Side-chain replacements in an antibody Fv against a Campylobacter pyruvyl transferase family protein

The target is a Campylobacter protein of the polysaccharide pyruvyl transferase family, possibly a single domain of it. The site is a largely helical surface with adjoining loops.

Target sequence: MNKKYITINFPTDQYKNQNINVLKEVIDICMYFADKNYYIVFVPHIFIDMDFINKVLKNAPHYISRNFIKVAPMIQGDIGTNYLCSIYKYSKLNITGRLHANIASIVSGVPTIGLNVINDRVKSIYQSIDSDSSCVELEENFSKKIINYNNCINYKKIKELKEDTMNKYQLFFKNNGLI

Starting Fv: VH: EVQLQQSGPELVKPGASVKMSCKASGYNLLKYLYHWVKQKPGQGLEWIGYILMELDIVKYNEKFKGKATLTSDKSSSTAYMELSSLTSEDSAVYYCARGDDNLYWGQGTLVTVSA VL: DIVMTQSPATLSVTPGDRVSLSCRASQSIGNSLHWYRQKSHESPRLLIKYASTLESGIPSRFSGSGSGSDFTLSINSVEPEDVGVYYCQNRIGLILTFGSGTKLEIK

This is the structural model for those sequences.
């Protein structure tokens, strides 16, 4: 059965603002989408991403961790890039702070919220494709911005952005050895 | 084993407030959802809301927003519900229940609102 | 929100009767449905989880069937101790949704 899902990737190794309870904010997002009958699929891109995922699994309500949270397997190399795009393809929303997760999601044509949590590289990608409103700063209550974003999406604009972004990000993936 | 001990019955006047408690015992208590459920005499079960004590996350049934307030004390593993502006429609047994795949129920707290 | 509709509202039976209680969900919930029995002045007690799995300690005369939106609780030989109100509960998500209940009485 193809239950609807969202995808989440948060880096554990690169964000610098320790005054925000990121764990609580992410669990609040998980609980919101679980109430809407979504699976929440955490997508690690590198092994250290598992540190945050494990914190979520440990601290979320056990019912949520058992029944709603899924963790995508890690697969390396060229097969891994195609695998990431296939996971994102049918996601209803991708929420991520990692540069490569943003690119993979955009290439797949998925509605995406980028979190500017590591440095300004994520913000710059969204600026370059005229999609600044899809990039959220890491600040207190960022979970509320993300929840409200899902209510405002215009899928026609996403499809138009996908076509333009695919050309730009196909070249990016090639130049960086990702494809 | 999970046990939920609720506070005793309350007899209160219209317009007042009442605060009841649900003390959990067992293992890993703070990482479960604690639900509150209303049952008027001879009637069915109506969900009020839940609280996750570990992260202080609360959700309400829209019908009970403004009527019920859910709080907790992590150090004692106790959930609380306060009902405000009581009317005769609030006379009921109020259960707490710990949420997992199934529910573990407290014994209920009877609230009687009488002029 | 998902609405759970139970029928009948009241069922009067003789001990030994085979009975069936119906629960319908307004949307498909797969097998995410639990059955509870509440005896007078007691908390609800789980009977059946996930539509058809009998809870430990519940007599084998109880069974559950159905999936999607249409569910049935059966008691193959009612005993006097089975008097009470039977609730179905949707278990999708975190919100608790209960049916209106079926009251089981002995004639």
């Amino acid at each position: 059965m193809n239950k609807k899902y969202i995808t989440i990737n948060f880096p554990t190794d690169q964000y610098k603002n320790q005054n925000i309870n990121v764990l609580k904010e992410v669990i609040d997002i998980c609980m919101y989408f679980a109430d809407k009958n979504y699976y929440i699929v955490f997508v690690p891109h590198i092994f250290i991403d598992m540190d945050f995922i494990n914190k979520v699994l440990k601290n979320a309500p056990h019912y949520i961790s058992r029944n709603f949270i899924k963790v995508a397997p890690m697969i390396q190399g060229d097969i891994g890039t195609n695998y990431l795009c296939s996971i994102y393809k049918y996601s209803k929303l991708n929420i991520t702070g990692r540069l490569h997760a943003n690119i993979a999601s955009i290439v797949s044509g998925v509605p995406t919220i980028g979190l500017n949590v590591i440095n300004d590289r994520v913000k710059s990608i969204y600026q370059s494709i005229d999609s600044d409103s899809s990039c959220v700063e890491l600040e207190e209550n960022f979970s509320k911005k993300i929840i409200n974003y899902n209510n405002c999406i215009n899928y026609k604009k996403i499809k138009e952005l996908k076509e333009d972004t695919m050309n730009k990000y196909q070249l990016f993936f090639k130049n960086n050895g990702l494809i | 084993e999970v046990q939920l001990q609720q506070s005793g019955p309350e007899l209160v006047k219209p317009g007042a407030s009442v605060k009841m408690s649900c003390k959990a015992s067992g293992y890993n208590l703070l990482k479960y959802l604690y639900h509150w459920v209303k049952q008027k005499p001879g009637q069915g079960l109506e969900w009020i809301g839940y609280i996750l004590m570990e992260l202080d996350i609360v959700k309400y049934n829209e019908k009970f927003k403004g009527k019920a307030t859910l709080t907790s004390d992590k150090s004692s593993s106790t959930a609380y519900m306060e009902l405000s502006s009581l009317t005769s429609e609030d006379s009921a047994v109020y259960y707490c229940a710990r949420g997992d795949d199934n529910l573990y129920w407290g014994q209920g707290t009877l609230v009687t609102v009488s002029a | 929100d998902i609405v759970m509709t139970q029928s009948p509202a009241t069922l009067s039976v003789t001990p030994g009767d085979r009975v069936s209680l119906s629960c319908r969900a307004s949307q498909s919930i797969g097998n995410s449905l639990h059955w509870y029995r509440q005896k007078s002045h007691e908390s609800p007690r789980l009977l059946i989880k996930y539509a058809s799995t009998l809870e430990s300690g519940i007599p084998s005369r109880f069974s559950g069937s159905g999936s999607g939106s249409d569910f049935t609780l059966s008691i193959n030989s009612v005993e006097p101790e089975d008097v009470g109100v039977y609730y179905c509960q949707n278990r999708i998500g975190l919100i608790l949704t209960f049916g209106s209940g079926t009251k089981l009485e002995i004639k």

Numbering is sequential along each chain, and the site lies within target Asn21 to Asn37 and Lys58 to Asn67. All structures and binding outcomes here come from computation, not experiment.

Round 1. Heavy-chain Tyr32Ser and Leu33Phe, together with light-chain Gly93Phe, rank far worse than the starting design. Originally, heavy-chain Tyr32 and Leu33 rest on target His62 and Pro61, respectively, while light-chain Gly93 grazes target Ala34, Asp35, Tyr63 and Phe68. The variant cannot be placed reliably, so a lost aromatic contact and crowding by the new rings are only possible explanations.

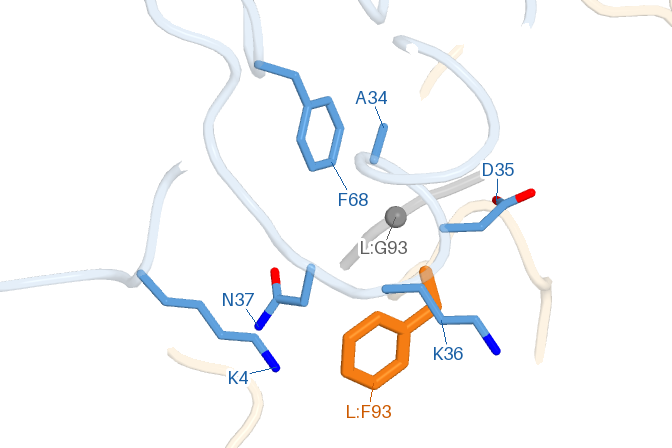
Light-chain Gly93Phe is overlaid on the earlier pose, with the old residue gray, the new one orange and target residues, including Ala34, Asp35 and Phe68, blue. In every panel, a dashed line is a polar contact in that particular model; the discussion ignores those that don't recur across predictions.

Round 2. Light-chain Ile92Gln is predicted to be damaging. The isoleucine, in CDR-L3, lies against target Asn37. A flexible, polar glutamine may pack less well there, but the model gives no dependable binding geometry to check this.

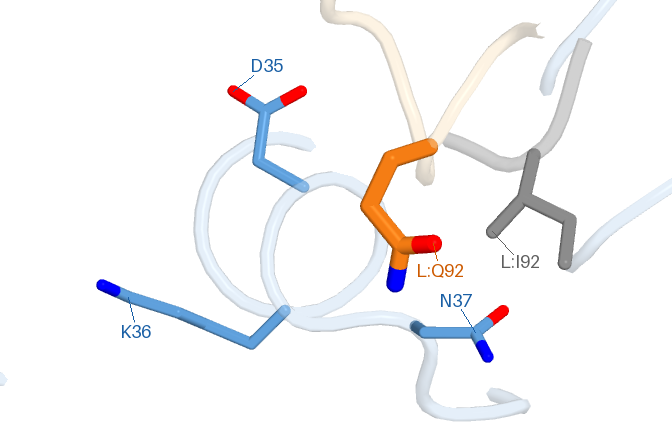
Light-chain Ile92Gln is overlaid on the earlier pose beside target Asp35, Lys36 and Asn37.

Round 3. Light-chain Arg91Phe is predicted to destabilize the complex strongly. The arginine contacts target Tyr63 and hydrogen-bonds to it through its own backbone. Phenylalanine could in principle do both, and with the variant's position uncertain, the loss is unexplained.

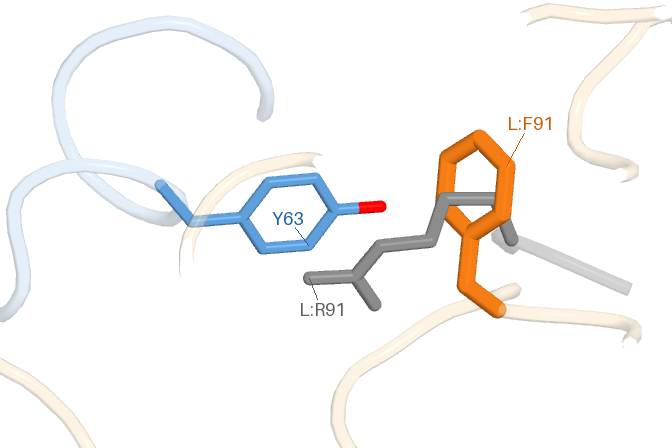
Light-chain Arg91Phe is shown with target Tyr63.

Round 4. Combining heavy-chain Ile57Trp with light-chain Gly93Pro and Leu94Ile gives a design that ranks far worse. Heavy-chain Ile57 sits against target Lys24, Asp28 and Met31. Light-chain Leu94 contacts target Met31, Asp35, Tyr63 and Ile64, and its backbone hydrogen-bonds to Asp35. Added bulk or a stiffened CDR-L3 could disturb these contacts, but no trustworthy pose emerges and no single replacement can be blamed.

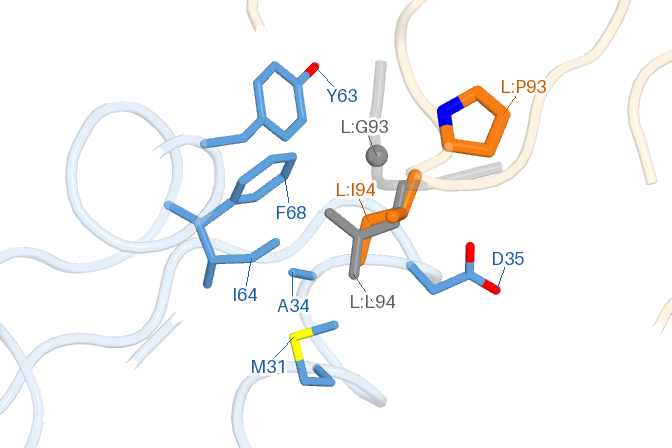
Light-chain Leu94Ile and Gly93Pro appear near target Met31, Asp35, Tyr63 and Ile64.

Round 5. Heavy-chain Lys59Ser ranks worse. The lysine, in CDR-H2, lies against target Asp35. Serine is uncharged and probably too short to reach that carboxylate, although the variant's placement is too uncertain to confirm it.

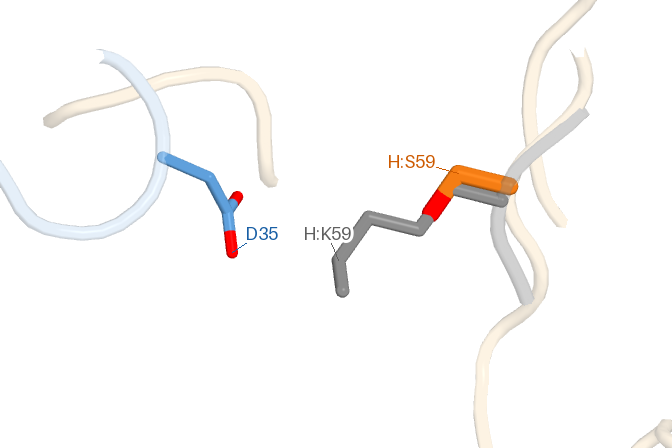
Heavy-chain Lys59Ser is shown with target Asp35.

Round 6. Heavy-chain Lys59Arg is predicted to stabilize the complex, and the variant succeeds the starting Fv as the best design so far. Simple packing against target Asp35 becomes a salt bridge, and heavy-chain Ile57 gains contact with target Ile27. Since both side chains are positive, the advantage probably lies in arginine's reach and its flat guanidinium group, which pairs well with a carboxylate.

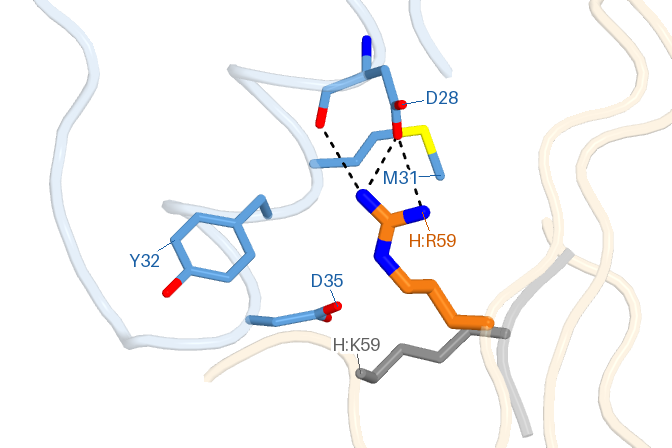
Heavy-chain Lys59Arg appears with target Asp28, Met31, Tyr32 and Asp35.

Round 7. Heavy-chain Leu55Phe is predicted to be advantageous and is carried forward. At this CDR-H2 position, leucine touches target Lys24 and Ile27. Phenylalanine keeps both and extends to target Leu23 and Asn59, while heavy-chain Lys31 also comes against that asparagine. The larger ring seems to cover this partly hydrophobic patch more completely.

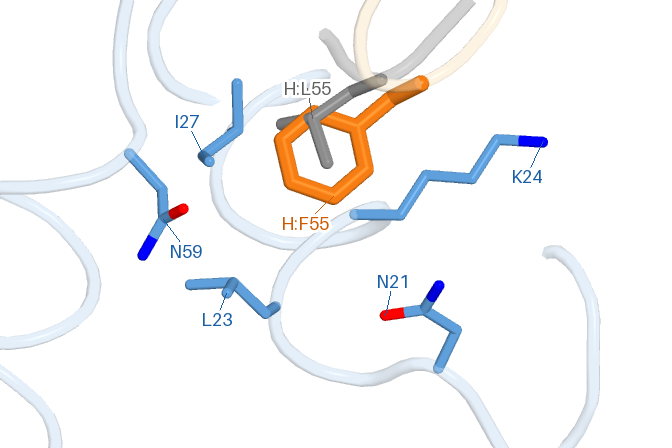
Heavy-chain Leu55Phe is shown among target Leu23, Lys24, Ile27 and Asn59.

Round 8. Heavy-chain Lys31Ile, Glu54Gln and Ile57Thr together rank better, and all are retained. In CDR-H1, Ile31 gives up lysine's hydrogen bond to the target Lys58 backbone, stays against target Asn59 and makes a backbone-to-backbone hydrogen bond with target His62. Gln54, whose amide can donate a hydrogen bond, forms one with target Asn59, which glutamate hardly reached. Thr57 keeps target Met31 but loses Lys24, Ile27 and Asp28. Meanwhile, heavy-chain Asp100 trades its salt bridge with target Arg66 for packing against target His62 and hydrogen bonds to His62 and the Tyr63 backbone. The gain cannot be assigned to any one replacement.

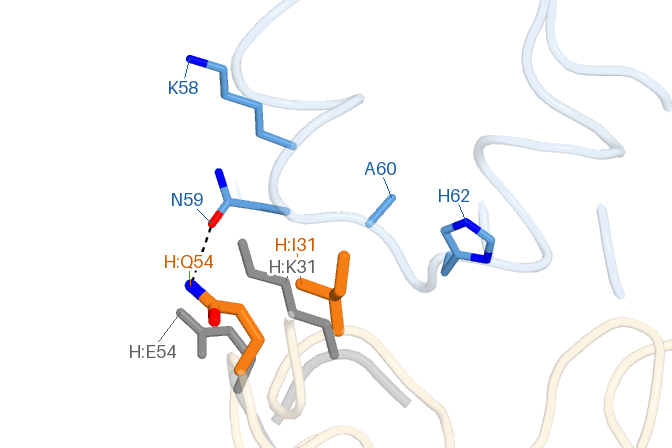
Heavy-chain Lys31Ile and Glu54Gln appear with target Lys58, Asn59, Ala60 and His62.

Round 9. Heavy-chain Asp100Met is predicted to be highly damaging relative to the best design so far. In CDR-H3, methionine only brushes target His62 and Tyr63, losing aspartate's hydrogen bonds, and heavy-chain Asp101 no longer rests on that tyrosine. The position appears to need a short, polar hydrogen-bonding group.

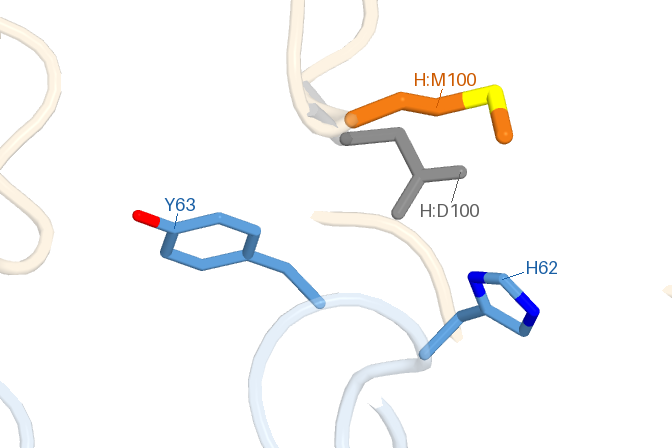
Heavy-chain Asp100Met is shown with target His62 and Tyr63.

Round 10. With heavy-chain Ile31Arg and Asp101Pro plus light-chain Ile92Asp, the design ranks far worse. Heavy-chain Arg31 adds hydrogen bonds to target His62 and the backbones of Leu57, Lys58 and Ala60, and light-chain Asp92 swaps packing on target Asn37 for a hydrogen bond. However, heavy-chain Pro101 loses aspartate's salt bridge to target Arg66 and hydrogen bond to Asn67. Heavy-chain Leu33 also leaves target Pro61, and heavy-chain Phe55 leaves target Leu23 and Asn59. The new hydrogen bonds apparently fail to offset these losses, though the individual effects are unresolved.

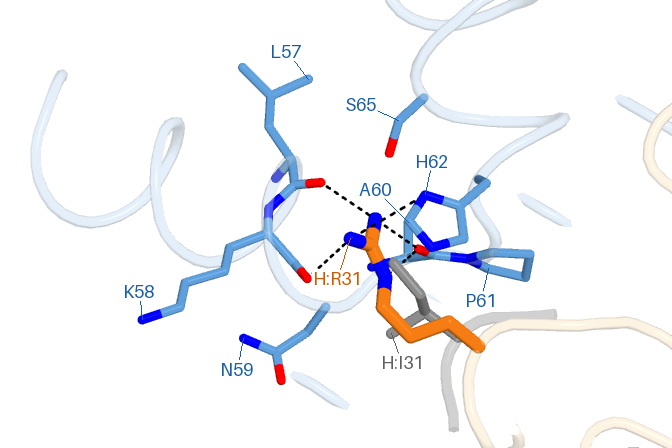
Heavy-chain Ile31Arg appears with target Leu57, Lys58, Ala60 and His62.

Round 11. Heavy-chain Asp101Trp is predicted to destabilize the complex severely. This CDR-H3 aspartate pairs with target Arg66, hydrogen-bonds to Asn67 and rests on Tyr63, whereas tryptophan merely skims Arg66. Heavy-chain Asp100 also loses its bond to the target Tyr63 backbone. Aromatic bulk seems a poor substitute for complementary charge.

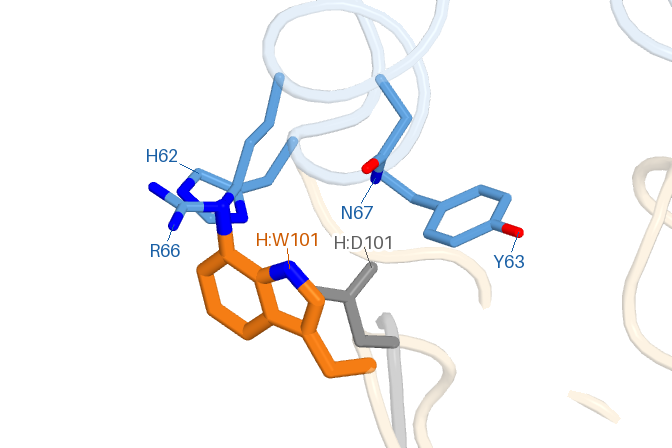
Heavy-chain Asp101Trp is shown with target His62, Tyr63, Arg66 and Asn67.

Round 12. The reversal heavy-chain Arg59Lys ranks worse. The salt bridge with target Asp35 dwindles to a marginal contact, and a new backbone hydrogen bond from light-chain Ile95 to that aspartate does not compensate. As in round 6, geometry appears to matter beyond positive charge.

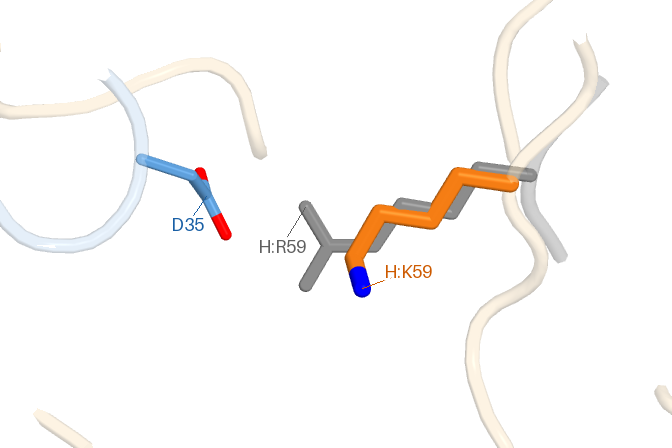
Heavy-chain Arg59Lys is shown with target Asp35.

Round 13. Heavy-chain Tyr50Leu and Arg59Tyr, with light-chain Ile92Thr, are predicted to be damaging. Heavy-chain Leu50 largely loses the contact that tyrosine made with target Met31. Heavy-chain Tyr59 lies against target Met31 and Asp35 and hydrogen-bonds to the target Tyr32 backbone, but cannot form the salt bridge. Light-chain Thr92 still touches target Asn37, while the CDR-H3 aspartates lose contacts with target His62 and Tyr63. Any of these losses could contribute.

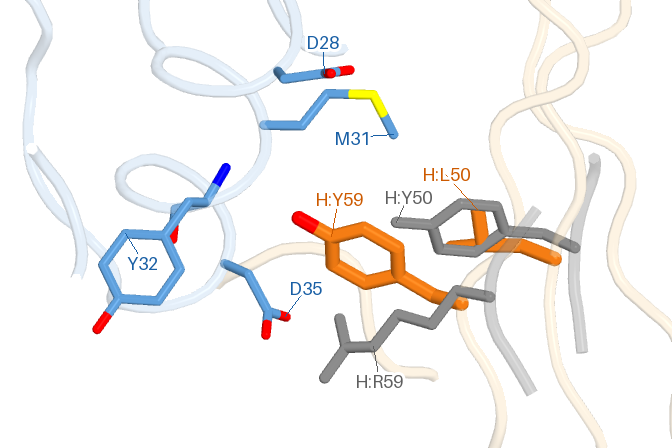
Heavy-chain Arg59Tyr and Tyr50Leu appear with target Asp28, Met31, Tyr32 and Asp35.

Round 14. The reversal heavy-chain Phe55Leu ranks far worse. Leucine retains target Lys24 and Ile27 but falls short of Leu23 and Asn59. Heavy-chain Ile31 gains packing on target His62, while heavy-chain Asp100 and Asp101 lose theirs on target His62 and Tyr63. The ring may therefore help seat the wider interface as well as fill its own patch.

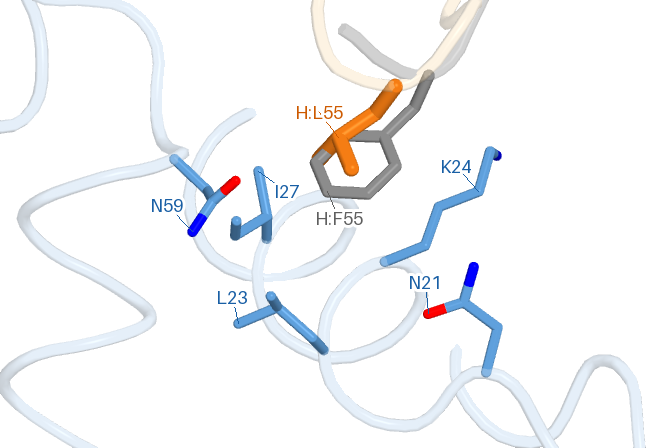
Heavy-chain Phe55Leu is shown among target Leu23, Lys24, Ile27 and Asn59.

Round 15. Heavy-chain Asp101Thr is predicted to destabilize the complex. Threonine loses the salt bridge with target Arg66 and scarcely meets Tyr63 or Asn67, and heavy-chain Asp100 loses packing against target His62. Being small and polar seems insufficient here, which points to the carboxylate itself.

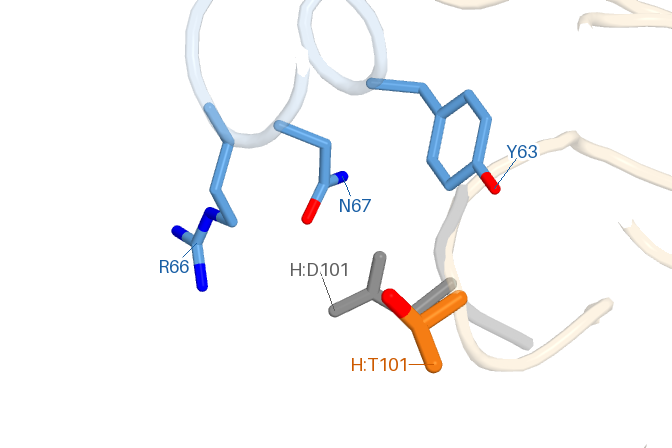
Heavy-chain Asp101Thr appears with target Tyr63, Arg66 and Asn67.

The best design overall is that of round 8, carrying heavy-chain Lys31Ile, Glu54Gln, Leu55Phe, Ile57Thr and Lys59Arg with an unchanged light chain. It ranks far better than the start, and its interface is predicted with confidence.

Final Fv: VH: EVQLQQSGPELVKPGASVKMSCKASGYNLLIYLYHWVKQKPGQGLEWIGYILMQFDTVRYNEKFKGKATLTSDKSSSTAYMELSSLTSEDSAVYYCARGDDNLYWGQGTLVTVSA VL: DIVMTQSPATLSVTPGDRVSLSCRASQSIGNSLHWYRQKSHESPRLLIKYASTLESGIPSRFSGSGSGSDFTLSINSVEPEDVGVYYCQNRIGLILTFGSGTKLEIK

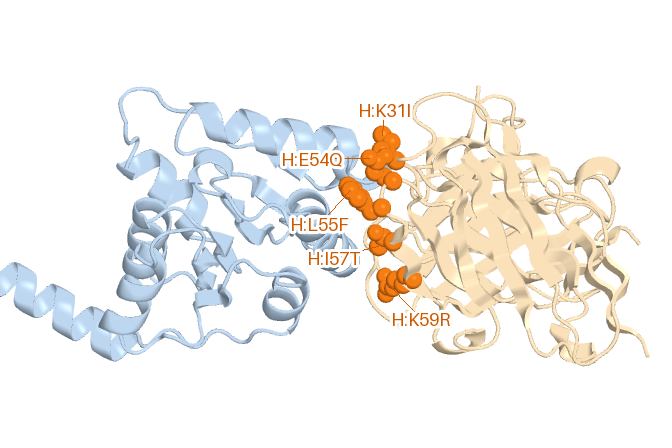
The final complex shows the target in pale blue, the binder in pale orange and the side chains that differ from the start as orange spheres.

Against this target, the predictions favor an interface carried by CDR-H2 and CDR-H3. On the heavy chain, they prefer arginine at 59 to pair with target Asp35, and a phenylalanine ring at 55 to span target Leu23, Lys24, Ile27 and Asn59. They also favor aspartates at heavy-chain 100, for target His62 and Tyr63, and 101, for target Arg66 and Asn67. Heavy-chain Ile31, Gln54 and Thr57 are supported only as a set. Light-chain Arg91 and Ile92 are preferred to the alternatives tried, while light-chain Leu94 contacts the target broadly but is never tested alone. The predictions disfavor removing either CDR-H3 carboxylate, shrinking heavy-chain 55 or 59, and gaining hydrogen bonds at the cost of the final design's salt bridges.